# Mutating a helical minibinder against a DUF995 protein

A tryptophan sits on one strand of the target, a DUF995 domain-containing protein from Phyllobacterium. It belongs to a site built from aromatic and aliphatic side chains and bordered by loops carrying glutamates.

Target sequence: MAQDASWPTVTEEDLRKAITGTTLTGEVKAEPPFNFSEFLASDGKSRGKMIECCKPEQVVTKGMSYAGEWTLEKDSLCLTYEGEEQKICWRLQVKGDRFRMVDHQFGRVGEGQIRPGNPDNL

Starting binder: PRFSEAIFEFAAVLLRMALRQAAARGDDDDDDDDDDAPFAARQIEWARDIMDSYERYIEERERRQ

Folding the sequences together gives this model.
């Protein structure tokens, strides 16, 4: 089991410290996949951009903008997107400046980098 | 392919958001520069592709049960 190193389990507080005021930049392995960059402001607001695969360098300049409010529930980042009533929760693993998005049935469905601040001016 | 309910729900949010943005533009004087496709149209098509892929996966899974 676990030939690969397991990422550490993080508490909700450790997750909050790791991602508050940061920009998550990465890829979701949907079909088709997409790239995104999303700023999680310390006031609980989020702003992001996404673009269809495989254009990570074009996310900021050509991506679709979206916004919402974010909260944490245990190991999940939950967003209520603008214009929506229901939140969507993404279970996260973090290690250093990297994150993974995980699903209990399909495993790792996304991954990327935790970048301090708002470098993409989202 | 990788699927999850969160991915499907996010694609649905993006589809609704793109449709709302297209409706809000509401001007009939849309002169297209050189852009091949309006940004919203690409995102609508992309979101529908994700949702269709997820629905086919669910149908196939149910058929195996």
């Amino acid at each position: 089991m676990a030939q690969d190193a397991s990422w550490p389990t993080v508490t909700e507080e450790d997750l909050r410290k790791a991602i508050t005021g940061t920009t998550l930049t990465g890829e979701v392995k949907a079909e088709p996949p997409f790239n995104f960059s999303e700023f999680l402001a310390s006031d609980g607001k989020s702003r992001g951009k996404m673009i269809e695969c495989c254009k990570p360098e074009q996310v900021v300049t050509k991506g679709m903008s979206y916004a919402g409010e974010w909260t944490l529930e245990k190991d999940s980042l939950c967003l209520t997107y603008e214009g929506e009533e229901q939140k969507i929760c993404w279970r996260l693993q973090v290690k250093g400046d990297r994150f993974r998005m995980v699903d209990h049935q399909f495993g790792r469905v996304g991954e990327g980098q935790i970048r301090p601040g708002n470098p993409d001016n989202l | 392919p990788r699927f999850s309910e969160a991915i499907f729900e996010f694609a649905a949010v993006l589809l609704r958001m793109a449709l709302r943005q297209a409706a809000a533009r509401g001007d009939d004087d849309d002169d297209d520069d050189d852009d091949d496709a309006p940004f919203a149209a690409r995102q609508i098509e992309w979101a529908r592709d994700i949702m269709d892929s997820y629905e086919r996966y669910i149908e196939e899974r149910e058929r195996r049960q």

The 65-residue minibinder met this site with an N-terminal loop and two helices. All structures and binding effects described here were computed, not measured. Each trial mutated the incumbent, the best design so far, and was compared with it. Mutations always refer to the binder.

## Trial 1: Ile50Lys

Ile50, on helix 2, packed against Ala30 and Pro32 in a target loop. The predicted outcome was a loss of affinity. The variant had no reliable pose, perhaps because these nonpolar neighbours offered nothing to offset a lysine's charge.

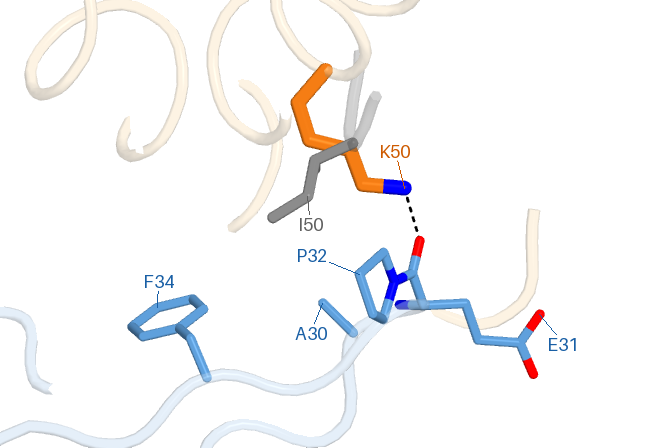
Ile50Lys near target Ala30, Glu31, Pro32 and Phe34, with the old side chain gray, the new one orange and target residues blue. Throughout, dashed lines are the polar contacts of just the one model drawn; the text counts only contacts that most of the models share.

## Trial 2: Arg16Phe

Arg16, on helix 1, formed a salt bridge with target Glu84. The variant was predicted to lose affinity, and its placement became uncertain. Phenylalanine cannot pair with a carboxylate, so the salt bridge probably helped position the helix.

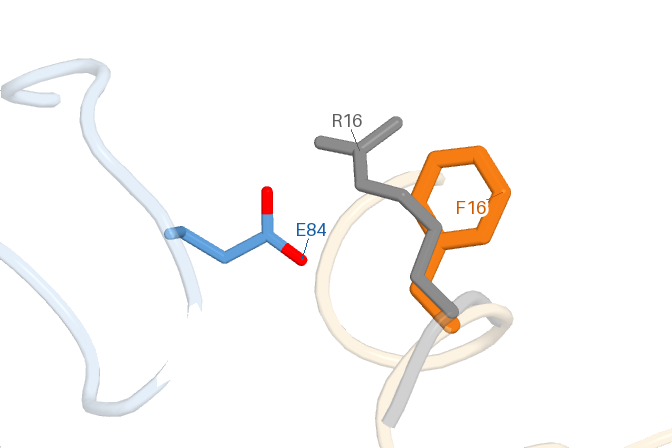
Arg16Phe beside target Glu84.

## Trial 3: Phe10Ala + Ala18Asn + Gln43Glu + Ile50Leu

On helix 1, Phe10 nestled among target Phe34, Tyr66, Tyr81 and Trp90, while Ala18 grazed target Met64. On helix 2, Gln43 hydrogen-bonded to target Glu52 and touched Met64, and Ile50 met target Ala30 and Pro32.

Here the mutations lowered predicted binding, leaving no dependable pose. Removing the ring from an aromatic cluster and placing an acid beside Glu52 were both plausible causes.

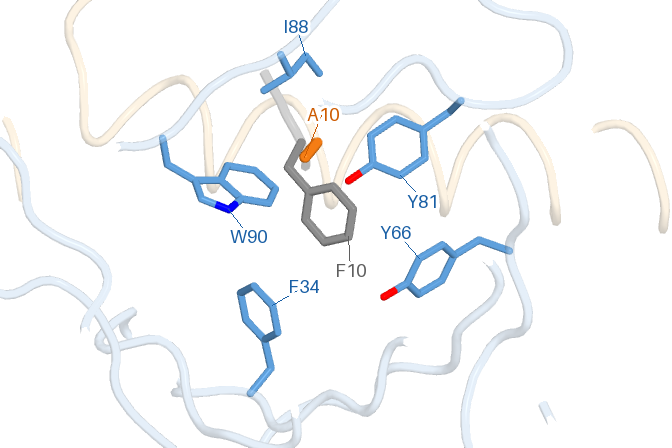
Phe10Ala among target Phe34, Tyr66, Tyr81, Ile88 and Trp90.

## Trial 4: Leu14Tyr

Leu14, on helix 1, rested on target Met50. The prediction was essentially no change in affinity. Tyrosine kept Met50, reached target Met64 and hydrogen-bonded to target Glu52. Binder Phe10 gained Met50 but lost target Tyr66, and other packing slipped, so gains and losses may have cancelled. Leucine stayed.

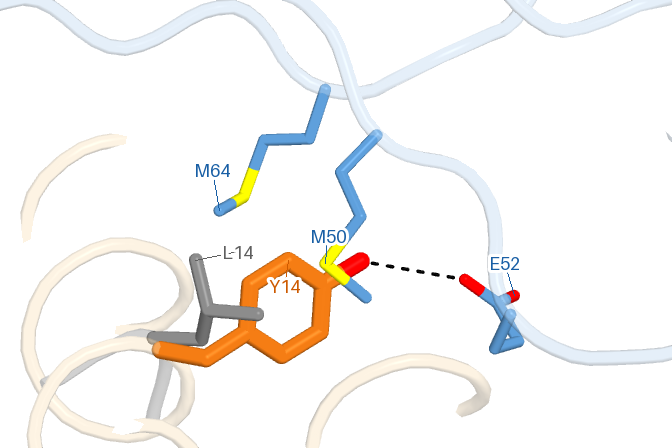
Leu14Tyr with target Met50, Glu52 and Met64.

## Trial 5: Arg2Gln + Phe10Asn + Phe39Met + Arg42Leu

Arg2, in the N-terminal loop, touched target Lys29 and hydrogen-bonded to the backbone of target Phe106 and Arg108. Phe10 occupied the aromatic cluster. On helix 2, Phe39 lay against target Gly63 and Met64, and Arg42 paired with target Glu52.

This variant was expected to bind more weakly and could not be placed reliably. A polar residue among the rings or the removal of a salt bridge could each have been responsible.

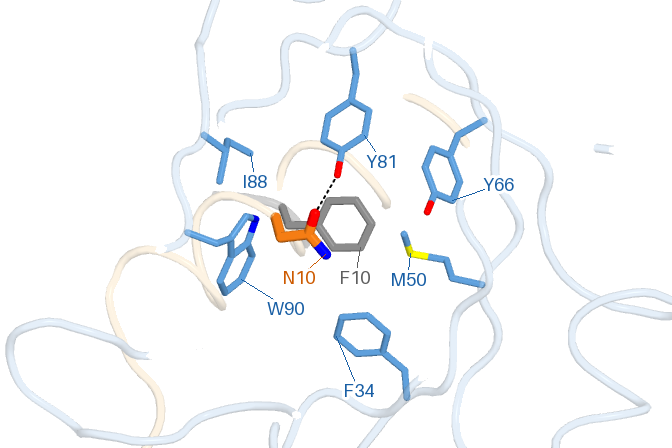
Phe10Asn with target Phe34, Met50, Tyr66, Tyr81, Ile88 and Trp90.

## Trial 6: Glu9Arg + Arg16Leu

On helix 1, Glu9 leaned on target Ile88 and Arg16 paired with target Glu84. Together the mutations reduced predicted binding, and no trustworthy pose emerged. Losing Arg16 might have sufficed, as in trial 2, so the effect of Glu9Arg remained unknown.

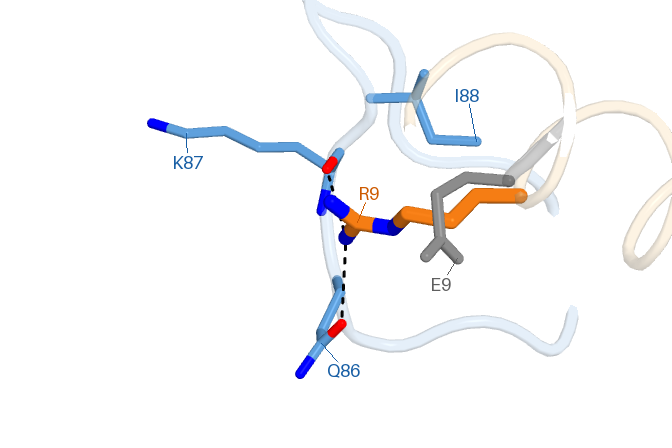
Glu9Arg near target Gln86, Lys87 and Ile88.

## Trial 7: Phe3Tyr + Met17Lys + Asp49Arg + Ile50Val

Phe3, in the N-terminal loop, touched target Phe106, and Met17, on helix 1, lay across target Met64 and Tyr66. On helix 2, Asp49 and Ile50 both met target Pro32, with Ile50 also reaching Ala30.

The predicted outcome was a gain of affinity, and all four mutations entered the incumbent. Tyr3, Lys17 and Arg49 kept their predecessors' partners, while Val50 only brushed the target loop. Binder Leu14 gained target Tyr66, Ala18 packed against Met64, and Trp46 added a hydrogen bond to the backbone of target Pro33. Extra positive charge may have suited the glutamate-lined site, but no single mutation could be credited.

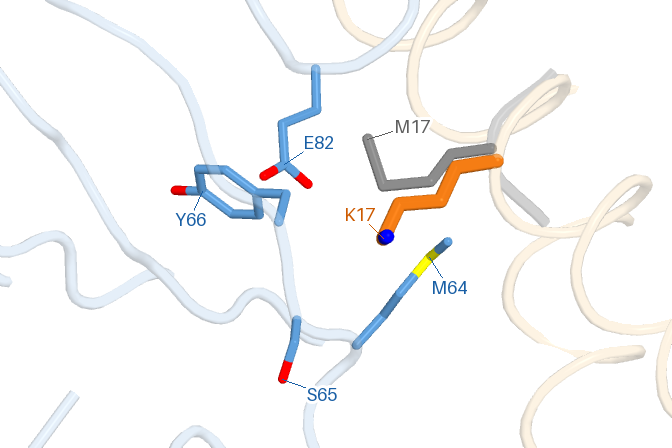
Met17Lys with target Met64, Ser65, Tyr66 and Glu82.

## Trial 8: Arg2Gly + Trp46Ile

Arg2 made a backbone-to-backbone hydrogen bond with target Lys29, packed against Lys29 and Val109, and bonded to the backbone of Arg108. Trp46, on helix 2, covered target Pro32, Phe34, Met50 and Glu52 and bonded to the backbone of Pro32 and Pro33.

The variant was predicted to gain affinity and became the incumbent. Gly2 kept only the backbone bond to Lys29, and Ile46 only the packing on Met50. Meanwhile binder Arg20 engaged target Glu84 and the backbone of Glu82, and Ala40 reached target Met64. Shedding bulk may have let the helices settle differently, though the two mutations were not tested apart.

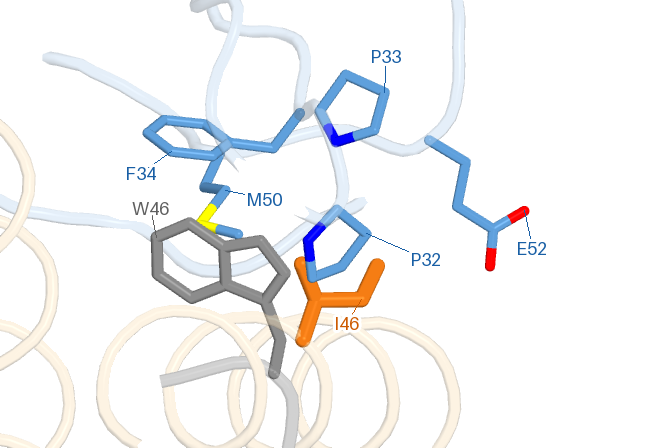
Trp46Ile with target Pro32, Pro33, Phe34, Met50 and Glu52.

## Trial 9: Ser53Asn

Ser53, on helix 2, touched target Glu31 and hydrogen-bonded to its backbone. Here the mutation kept predicted binding steady. Asparagine made the same contacts, suggesting that either small hydrogen-bond donor could serve. Serine was retained.

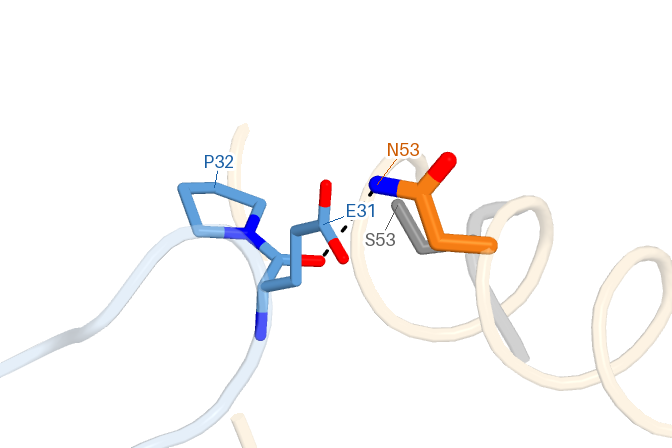
Ser53Asn beside target Glu31 and Pro32.

## Trial 10: Ala40Tyr + Gln43Ile + Arg49Ala + Val50Ile

All four positions lay on helix 2. Ala40 touched target Met64; Gln43, target Met50, Ile51 and Met64; Arg49, target Pro32; and Val50, by now, target Ala30, Pro32 and Phe34.

Predicted affinity was about unchanged, so the incumbent stood. The replacements kept nearly the same partners. Helix 1 gained nonpolar contacts, but binder Arg20 lost its bonds to target Glu82 and Glu84, possibly an even trade.

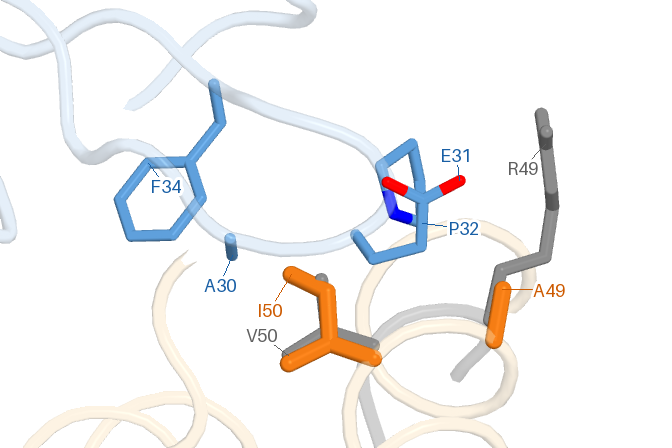
Val50Ile and Arg49Ala with target Ala30, Glu31, Pro32 and Phe34.

## Trial 11: Val13Asn + Arg16His + Lys17Tyr + Asp36Leu

On helix 1, Val13 packed against target Tyr81 and Glu84, Arg16 paired with Glu84, and Lys17 lay on target Met64 and Tyr66. Asp36, on helix 2, skimmed target Lys49 and the stretch from Thr61 to Gly63.

The variant was predicted to lose much affinity and had no credible pose. Histidine, short and mostly neutral, was probably a poor substitute for Arg16, although the other mutations could have contributed.

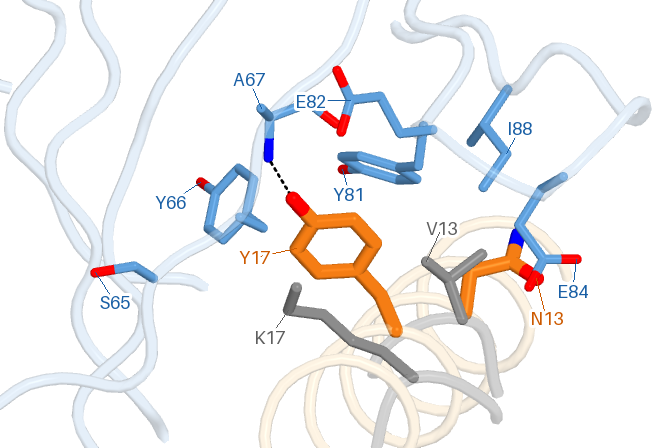
Lys17Tyr and Val13Asn with target Tyr66, Tyr81, Glu82, Glu84 and their neighbours.

## Trial 12: Gly2Ala

Gly2 held target Lys29 through a bond between their backbones. Here the mutation raised predicted binding and was carried forward. Alanine kept that bond and packed against target Phe106 and Val109, and binder Ser4 also reached Phe106. The methyl group probably filled a small nonpolar space while making the loop less flexible than with glycine.

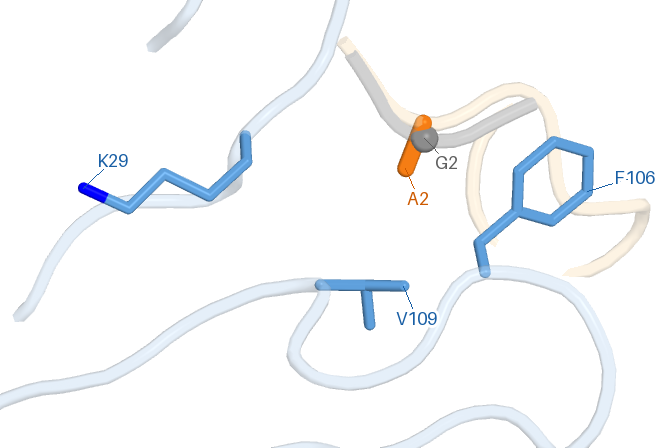
Gly2Ala with target Lys29, Phe106 and Val109.

## Trial 13: Glu9Asp

Glu9 rested against target Ile88. The predicted outcome was no appreciable change in affinity, and glutamate stayed. Aspartate kept both the contact and the charge, so side-chain length appeared to matter little between these acids.

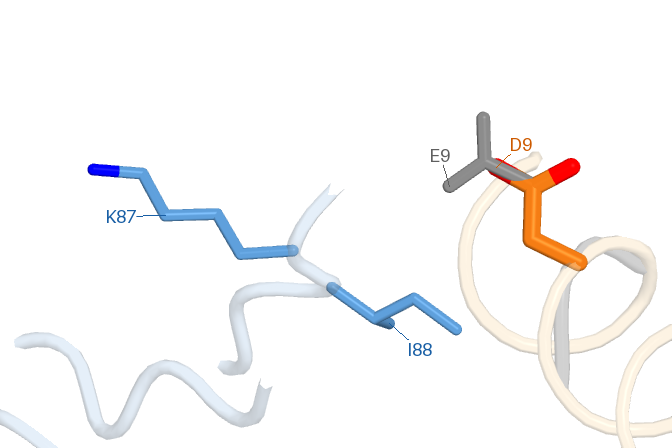
Glu9Asp near target Lys87 and Ile88.

## Trial 14: Glu9Asp + Arg61Tyr

Glu9 again started against target Ile88, while Arg61, near the end of helix 2, only grazed target Gln105. The variant was expected to match the incumbent's affinity and was not adopted. Asp9 kept Ile88, and Tyr61 found no stable partner, suggesting a peripheral position. A new salt bridge between binder Asp36 and target Lys49 brought no evident benefit.

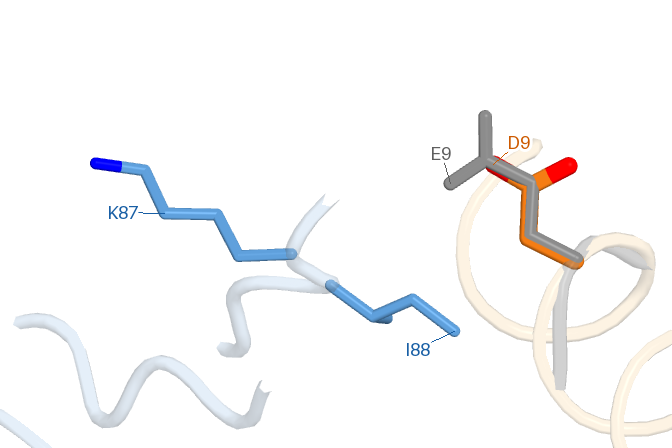
Glu9Asp, from the double mutant, beside target Lys87 and Ile88.

## Trial 15: Glu9Met

The mutation replaced the acid next to target Ile88 with an uncharged chain. Here predicted binding fell sharply. Methionine touched target Gln86 as well as Ile88, but binder Ser4 lost target Phe106, and hydrogen bonds from binder Arg20 to target Glu82 and from binder Tyr57 to target Gln105 disappeared.

The local contacts did not explain the drop. Since aspartate was tolerated, negative charge may have mattered, perhaps through nearby target Lys87, although no salt bridge was seen.

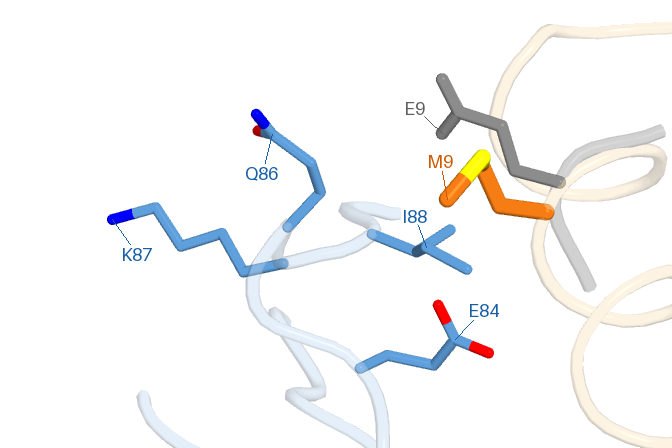
Glu9Met with target Glu84, Gln86, Lys87 and Ile88.

## Trial 16: Ile7Arg + Arg16Met + Phe39Asn + Arg42Glu

Ile7, on helix 1, packed against target Val28, Ala30 and Trp90. Phe39 now lay on target Glu52 and Lys62, while Arg16 and Arg42 paired with target Glu84 and Glu52, respectively.

The prediction was a large loss of affinity, with no reliable pose. The mutations put a charge into a nonpolar patch, removed both salt-bridging arginines and set an acid opposite Glu52, any of which might have been costly.

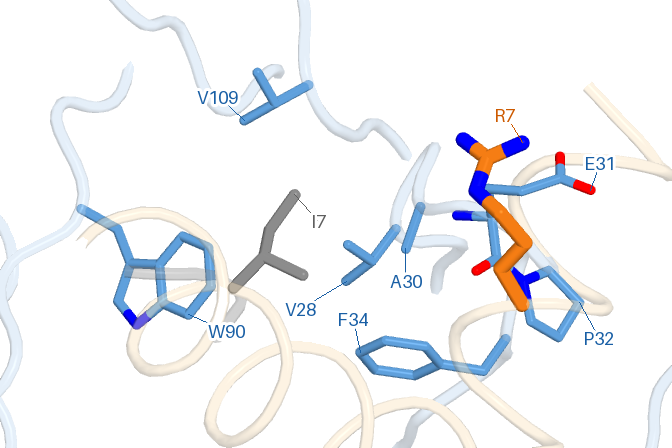
Ile7Arg, laid onto the earlier design's pose, with target Val28, Ala30, Trp90, Val109 and their neighbours.

## Trial 17: Ile7Thr + Arg61Tyr

Ile7 filled the patch at target Val28, Ala30 and Trp90, and Arg61 brushed target Gln105. The variant was predicted to bind far more weakly. Thr7 made only glancing contact with the patch, and Tyr61 with Gln105. Binder Phe10 gained target Val28 and Trp90, but Arg20 lost its polar contacts. Because Arg61Tyr had been tolerated in trial 14, the smaller, more polar threonine was the likelier cause.

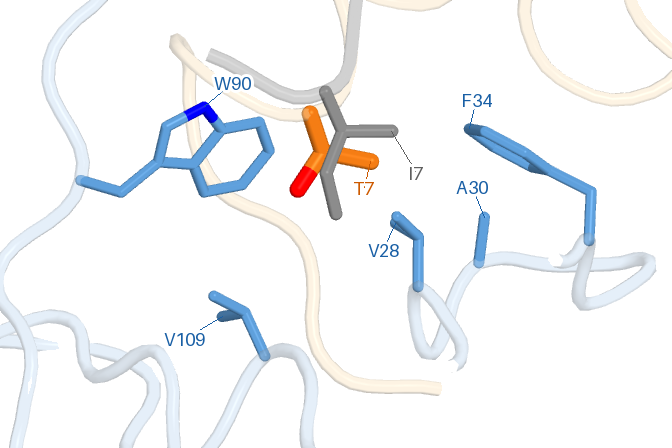
Ile7Thr with target Val28, Ala30, Phe34, Trp90 and Val109.

## Trial 18: Arg20Asn + Phe39Trp

Arg20, on helix 1, bonded to the backbone of target Glu82 and formed a salt bridge with Glu84. Phe39 packed against target Glu52 and Lys62. Here the pair lowered predicted binding greatly, leaving the pose uncertain. Asparagine lacks arginine's reach and charge, and tryptophan may have crowded the target loops, but their effects could not be separated.

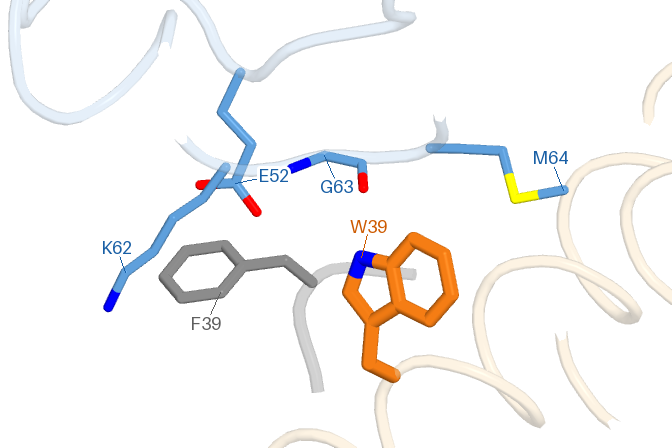
Phe39Trp, laid onto the earlier design's pose, with target Glu52, Lys62, Gly63 and Met64.

## The final design

The best design came from trial 12 and differed from the start by Arg2Ala + Phe3Tyr + Met17Lys + Trp46Ile + Asp49Arg + Ile50Val. Its interface was modelled with confidence, and its predicted binding was far better than the starting design's.

Final binder: PAYSEAIFEFAAVLLRKALRQAAARGDDDDDDDDDDAPFAARQIEIARRVMDSYERYIEERERRQ

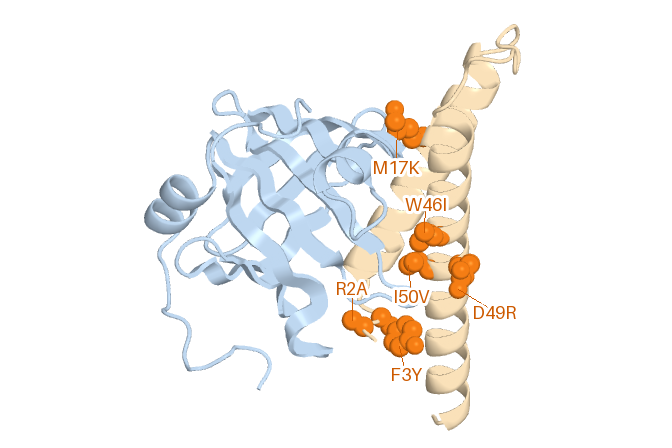
The final complex, with the target pale blue, the binder pale orange and side chains that differ from the start as orange spheres.

## What this target wants

The predictions favored a nonpolar core on helix 1, with Ile7 against target Val28, Ala30 and Trp90, and Phe10 among target Phe34, Tyr66 and Tyr81. Around it they favored Arg16 facing target Glu84, and an acid at binder position 9. Arg20 and Arg42 also paired with target glutamates, though they, like Ile7 and Phe10, were only replaced alongside other residues.

In the N-terminal loop, alanine at position 2 was preferred to glycine. On helix 2, the models accepted valine or isoleucine at position 50, serine or asparagine at 53, and isoleucine in place of tryptophan at 46.

The changes to avoid, by these predictions, were small or polar residues at binder positions 7 and 10, lysine at 50, methionine at 9, and loss of the arginine at 16. Extra contacts alone did not ensure better predicted binding.